The target is a pyridoxamine 5'-phosphate oxidase family protein from Actinophytocola sp., or possibly one domain of it, and the binder is an 83-residue helical miniprotein. All structures and binding verdicts here come from computation, not experiment.

Target sequence: MIATRVTELGKRECWALLENSEIGRLSYTESAMPVVRAVPFEVDGSGIVVALRASTVRAGAFGRPTIVAFEAGEWARGRYRGWSVRLVGRALAVPDHRPARTSWTDGEPSLYVRVSADVLAGERVGPANDAHPLPRPRGG

Starting binder: MLRDFFYELAEEIEEVGRDPEALREVFRRFYEALREEGGESLYLLLVSYVLAELDDTGEIFDIFVEAYKEAEEEREREEEEER

Predicted structure:
């Protein structure tokens, strides 16, 4: 058994990790059913914007503020170390969004959704006996 | 487990309605229960699902956000005092 340590992340480190990540998981409900989708995202102001495939959501989805959860993280295979940043906030479609990155989608129409970071929390996991910091996520 | 906490939280929110102090107490109690189980991530997910169904105006969500921040601040103070 490998003993592990979980360390809470401060807000600045959470944002730095999000800024160096490109894919996360958006959790929301459709007709009282939980749905989790992997989504490309980017930090935008004090929140994030995610891209959903328009064909996978109902018409009018996120037309008014909707409470959602989001998580991004990276985990080293077989080393019991990594990080996770989570937020809970209000999601709203932003049809005028212009992504900072080109080619966010593979040609399918996207619904861009802004999510506020009303609650932001993060953690780092590593071996309890390891004094070294967790590996940095790879940037683009 | 997760299904049980979902229904319990939803039921208690419906019982207290929009009373801010009662809502804060519900959120405080569930926060503490799920942290003792090692489940702060689970608590945030649970609350997001429940409030997406119950909170049309965002008023309950605003109370949750305040309660969560207060709980975090209290925990940080307790940890500093234990040093």

The binder lays its third and fourth helices across the target's strands. From helix 3, L44 rests on target V88 and V119, and Y49 on target S27, Y28, T29 and P34. From helix 4, F61 lies among target I67, V88, G89, R90 and D118, while V65 and Y68 cover target V119. D62 forms a salt bridge with target R90, and R75 with target E8.

Each variant is built on the running best, initially this design, and compared with it. Residues belong to the binder unless marked as the target's.

Would swapping the starting design for S48A/A52G improve predicted binding? In helix 3, S48 grazes target I67, V68, A69 and V88, and A52 grazes target T29 and I67.

Result: Yes, an improvement, and this becomes the running best. A48 packs on target V68 and A69, L51 gains target I67, and the Y49 backbone hydrogen-bonds to target T29. Shedding a hydroxyl and a methyl may let the helix settle closer, though neither mutation is tested alone.

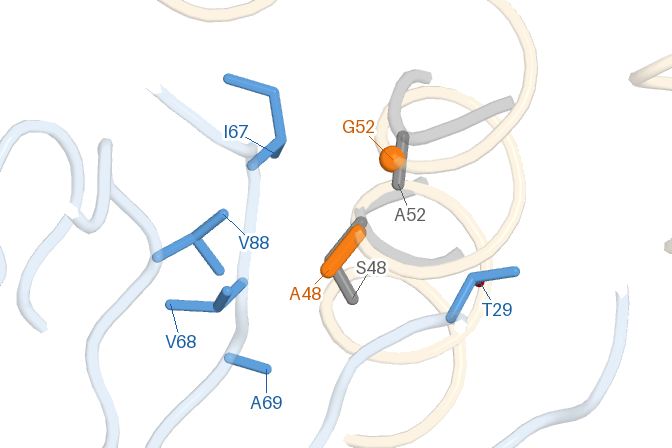
S48A/A52G by target T29, I67, V68, A69 and V88, with old side chains gray, new ones orange and target residues blue. Throughout, dashed lines are the polar contacts of just the one model drawn; the text counts only contacts that most of the models share.

Does A33E/S41A improve, impair or maintain predicted binding? A33, in helix 2, has no steady target contact, while S41, in helix 3, hydrogen-bonds to and packs on target R86.

Result: Likely maintains, so the running best stays. A41 keeps the packing without the hydrogen bond, which therefore seems dispensable. Elsewhere, D56 pairs with target R64 and F64 reaches target V119.

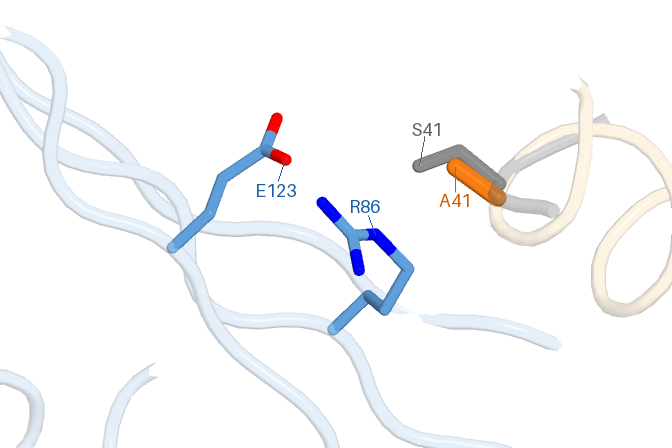
S41A beside target R86 and E123.

Up, down or flat: where does L51V/K69I send predicted binding? L51 packs on target I67, and K69, in helix 4, brushes target D118.

Result: Down, sharply, with no reliable placement on the target. Valine is shorter than leucine and less comfortable in a helix, so it may fail to reach target I67, but K69I could also contribute.

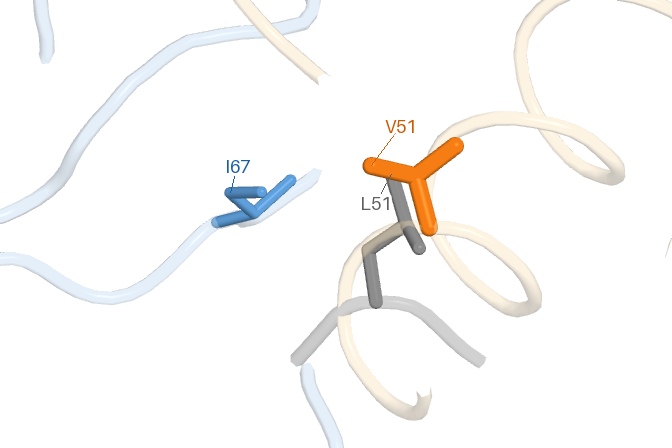
L51V near target I67.

Might A48I/R75F be expected to bind more poorly? A48 sits against target V68 and A69, and R75 pairs with target E8.

Result: Yes, far poorer binding is expected, and no convincing complex emerges. Isoleucine probably needs more room than alanine's spot offers, while phenylalanine cannot make the salt bridge.

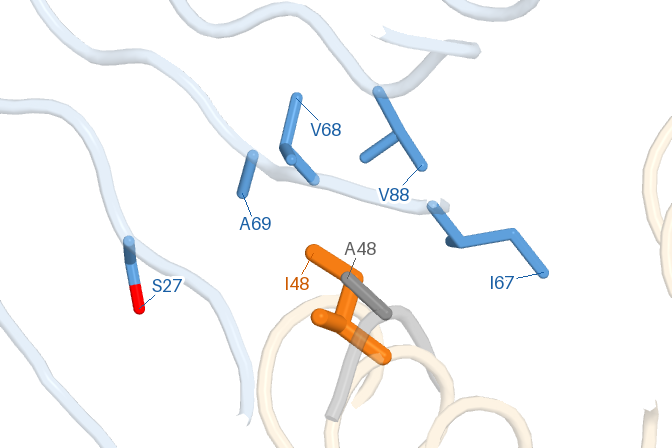
A48I among target S27, I67, V68, A69 and V88.

How does E25R/T57P alter the modelled interaction? Neither E25, in helix 2, nor T57, at the start of helix 4, steadily touches the target.

Result: It is enhanced, and both mutations are carried forward. P57 packs on target I67 and F64 on target V119, while R25 makes no lasting contact. Proline fits a helix's first turn and offers a nonpolar ring, making it the likelier contributor.

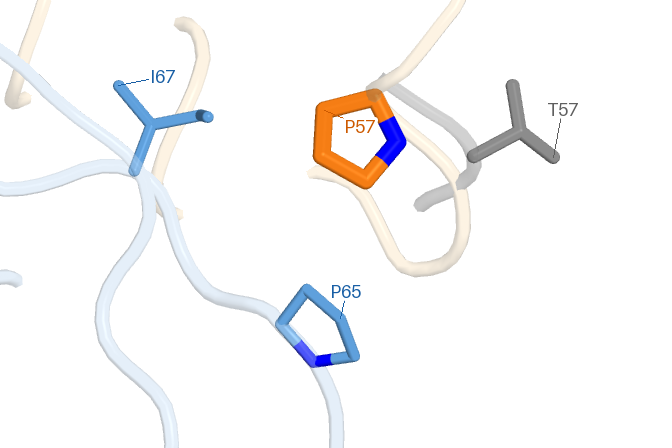
T57P beside target P65 and I67.

Would replacing the running best with L44V/V65H improve predicted binding? L44 lies on target V88 and V119, and V65 on target D118 and V119.

Result: No, a large setback, leaving no trustworthy pose. Shortening one side chain and making the other bulkier and more polar could each spoil the nonpolar cover over target V119.

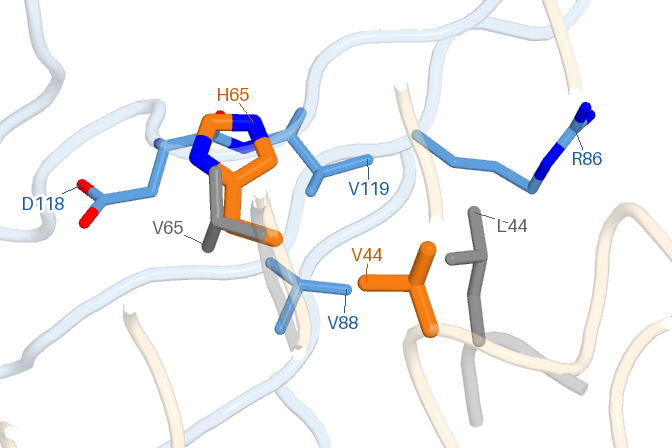
L44V/V65H, laid onto the earlier design's pose, with target R86, V88, D118 and V119.

Is Y49H/G58D likely to improve, impair or maintain binding? Y49 packs on target S27, Y28 and P34, and G58 now only skims target R90.

Result: Likely impairs. Yet H49 hydrogen-bonds to target S27 and T29 while still touching target Y28 and P34, and D58 pairs with target R90. New polar bonds must repay the cost of displacing water, and these may not make up for a smaller ring.

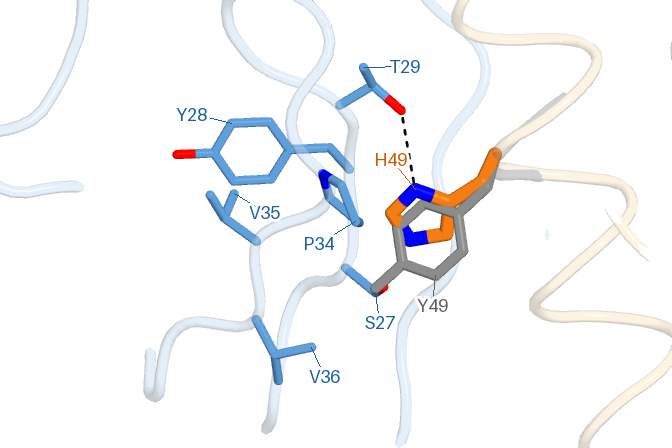
Y49H with target S27, Y28, T29 and P34.

Does predicted binding go up, down or stay flat with E53Y/D55N? E53, in helix 3, rests on target T29, and D55, in the following loop, grazes target R64.

Result: Flat, and the variant is set aside. Y53 packs on target A32, N55 has no steady partner, and P57 and F64 lose their target contacts. Gains and losses may cancel.

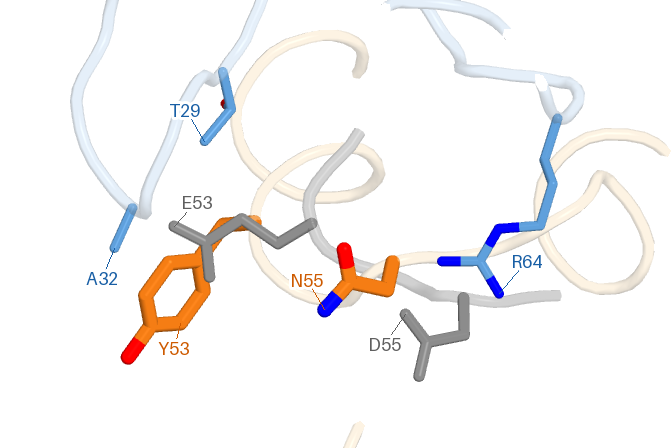
E53Y/D55N near target T29, A32 and R64.

Should we expect poorer binding from A48W/L51I? A48 faces target V68 and A69, and L51 leans on target I67.

Result: Yes, much poorer binding is predicted, with no dependable docking. Tryptophan probably cannot fit where the helix lies so close to the strands. Isoleucine, branched near the backbone like valine, may also suit position 51 badly.

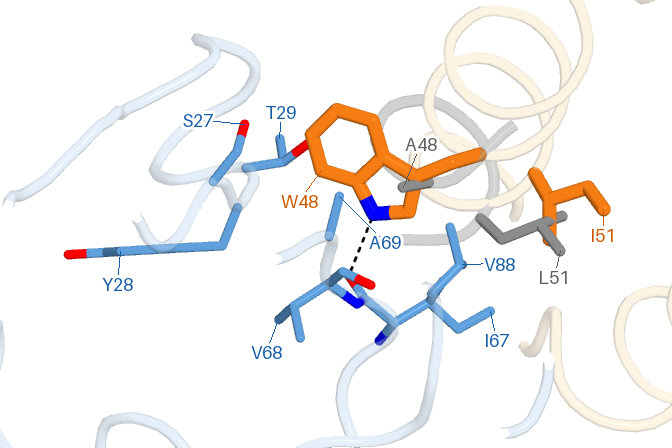
A48W/L51I against target I67, V68, A69 and V88.

What does Y68M/R75N do to the modelled interaction? Y68 covers target V119, and R75 bridges to target E8.

Result: It is greatly diminished. M68 still touches target V119, but V65 no longer does, and N75 has no partner. A new salt bridge from E72 to target K11 is not enough. Losing the broad ring, the positive charge or both may loosen helix 4.

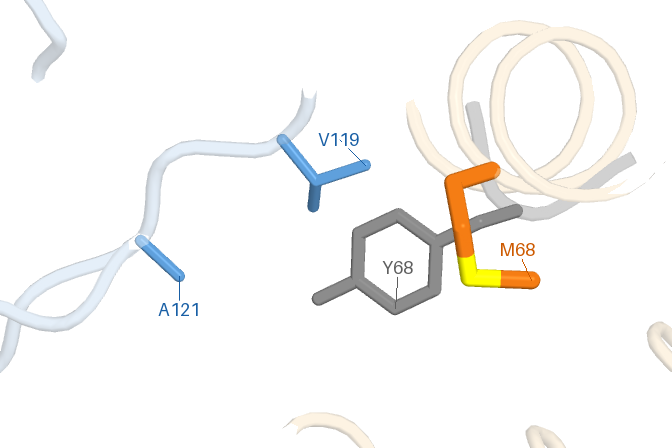
Y68M beside target V119 and A121.

Would S41D/D62E be a predicted upgrade on the running best? S41 hydrogen-bonds to target R86, and D62 pairs with target R90.

Result: No, it's a lateral change and is not kept. E62 preserves the salt bridge, suggesting that either acid serves. D41 hardly meets target R86 despite their opposite charges, and D55 picks up target R64.

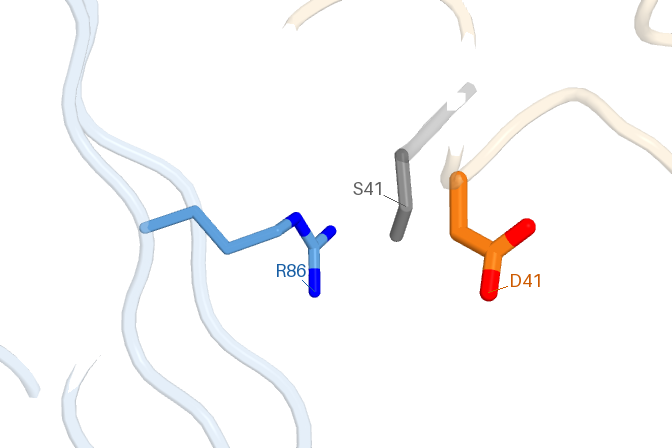
S41D near target R86.

Would you estimate that E40R/F64Y improves, impairs or maintains binding? E40, in helix 3, sits near the like-charged target E8, and F64 packs on target V119.

Result: Likely impairs, and severely. R40 pairs with target E8, D55 pairs with target R64, and Y64 still touches target V119, so the contacts don't explain the drop. Tyrosine's added hydroxyl may be unwelcome in nonpolar surroundings.

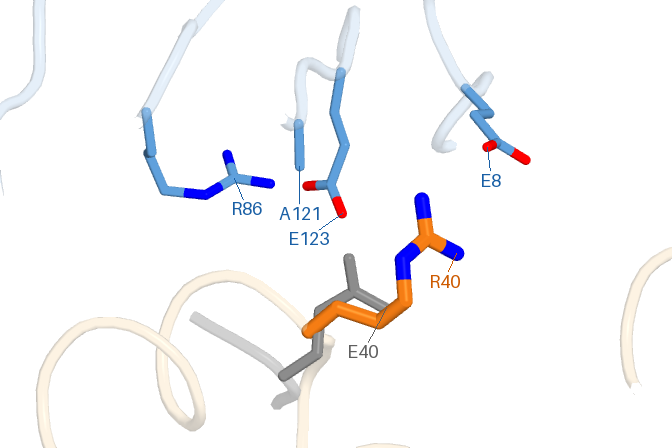
E40R with target E8, R86, A121 and E123.

Is the forecast for binding up, down or flat with E40I/L46A? E40 lies close to target E8, while L46, also in helix 3, has no regular target contact.

Result: Flat, so neither mutation is kept. I40 only brushes target A121, and A46 stays uninvolved. Removing this like-charge pairing apparently gains little.

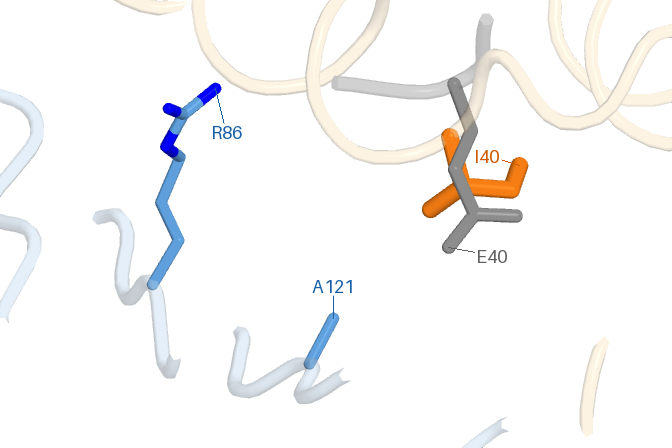
E40I near target R86 and A121.

Might F64Y/E76L be expected to weaken binding? F64 rests on target V119, and E76, far along helix 4, is near the like-charged target E8.

Result: Yes, poorer binding is expected. Y64 retains its contact, and L76 just grazes target E8. Both variants carrying F64Y lose ground, which casts suspicion on the hydroxyl, though it is never tested alone.

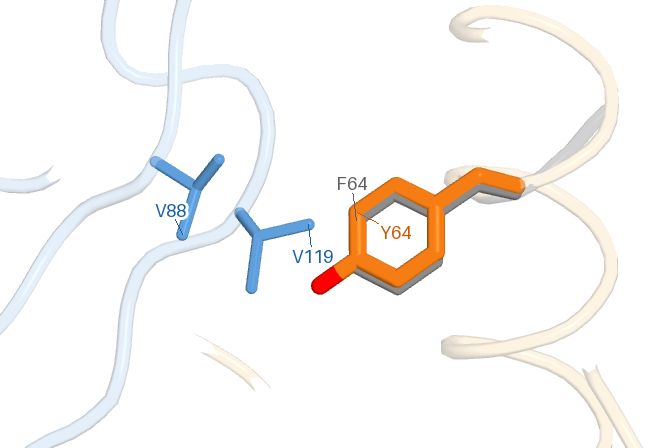
F64Y beside target V88 and V119.

How does the modelled interaction respond to A48L/D55W? A48 nestles against target V68 and A69, and D55 lightly touches target R64.

Result: It is greatly diminished, and the binder finds no convincing position. Isoleucine, tryptophan and leucine at 48 all accompany this outcome. Each has a companion mutation, but crowding at 48 is the simplest shared explanation.

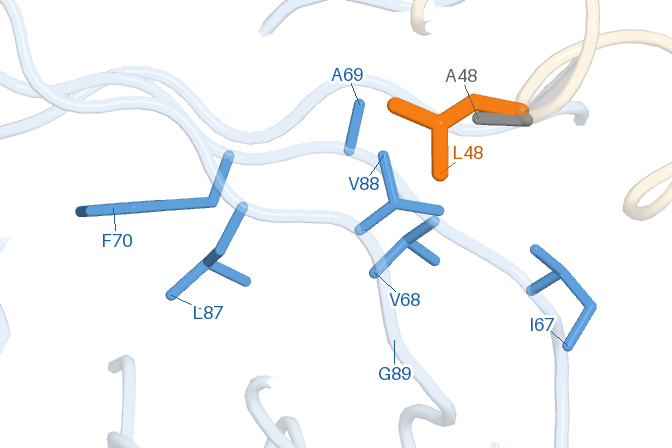
A48L, laid onto the earlier design's pose, with target I67, V68, A69 and V88.

Would trading the running best for L45A/Y49W improve predicted binding? L45, in helix 3, skims target S27 and A69, while Y49 lies on target S27, Y28 and P34.

Result: No, a setback. W49 keeps those contacts, adds target V36 and hydrogen-bonds to the backbone of target Y28, while A45 still skims the same residues. The contacts offer no explanation; tyrosine may simply fit better, or the lost bulk of L45 may matter.

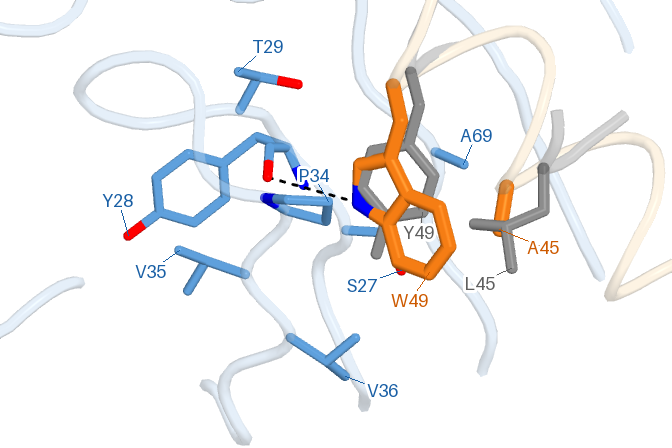
L45A/Y49W with target S27, Y28, P34, V36 and A69.

Should E40D/R75M improve, impair or maintain predicted binding? Both old residues are near target E8, E40 as a like charge and R75 in a salt bridge.

Result: Likely maintains, and the running best stands. Neither new residue holds a target contact, though L44 gains target R86. The R75 bridge thus looks expendable here, which shifts suspicion toward A48I and Y68M in the earlier variants that lost it.

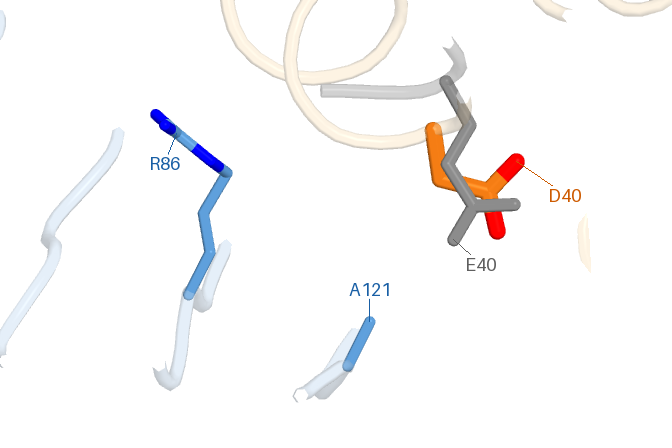
E40D near target R86 and A121.

Up, down or flat: what is the binding prediction for E53Y/F61E? E53 touches target T29, and F61 packs among target I67, V88, G89, R90 and D118.

Result: Down, steeply, with no credible bound pose. Since E53Y is tolerated alongside D55N, F61E is the likely cause. It replaces an aromatic ring with a negative charge in a largely nonpolar spot next to target D118.

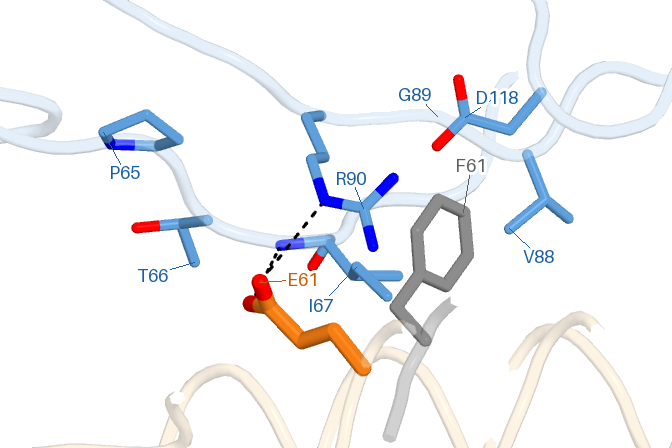
F61E among target I67, V88, G89, R90 and D118.

Might L2F/E76R be expected to bind the target less well? L2, in helix 1, has no steady target contact, and E76 sits near the negative charge of target E8.

Result: No; it should bind better, and it becomes the running best. R76 forms a salt bridge with target E8, E40 no longer sits near that acid, and F2 makes no lasting contact. Turning repulsion into attraction is the plausible reason, although L2F is not ruled out.

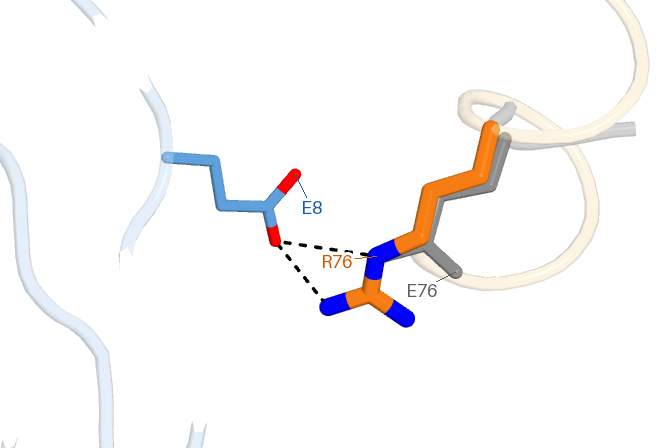
E76R beside target E8.

This is the best design overall, carrying L2F/E25R/S48A/A52G/T57P/E76R. It is predicted to bind far better than the start, with a confidently modelled interface.

Final binder: MFRDFFYELAEEIEEVGRDPEALRRVFRRFYEALREEGGESLYLLLVAYVLGELDDPGEIFDIFVEAYKEAEEERRREEEEER

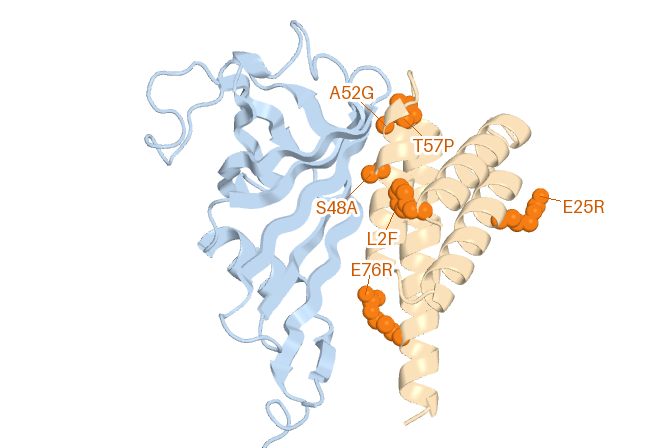
The whole final complex, with the target pale blue, the binder pale orange and side chains that differ from the start as orange spheres.

The predictions favor a close, mostly nonpolar fit across this target's strands, though paired mutations leave each position's share uncertain. On helix 3, they favor small residues at 48 and 52, with alanine against target V68 and A69, leucines at 44 and 51, and tyrosine at 49 over target S27, Y28 and P34. On helix 4, they favor proline at 57 on target I67, phenylalanine at 61 between target I67 and R90, and F64, V65 and Y68 around target V119. At the edges, they favor an acid at 62 for target R90 and arginine at 76 for target E8, while 41, 53 and 75 tolerate some change.

They weigh against bulk at 48, charge at 61, tyrosine at 64, and valine or isoleucine in place of the contacting leucines. Extra hydrogen bonds and salt bridges do not by themselves raise predicted binding, and seem most useful when the central packing is left intact.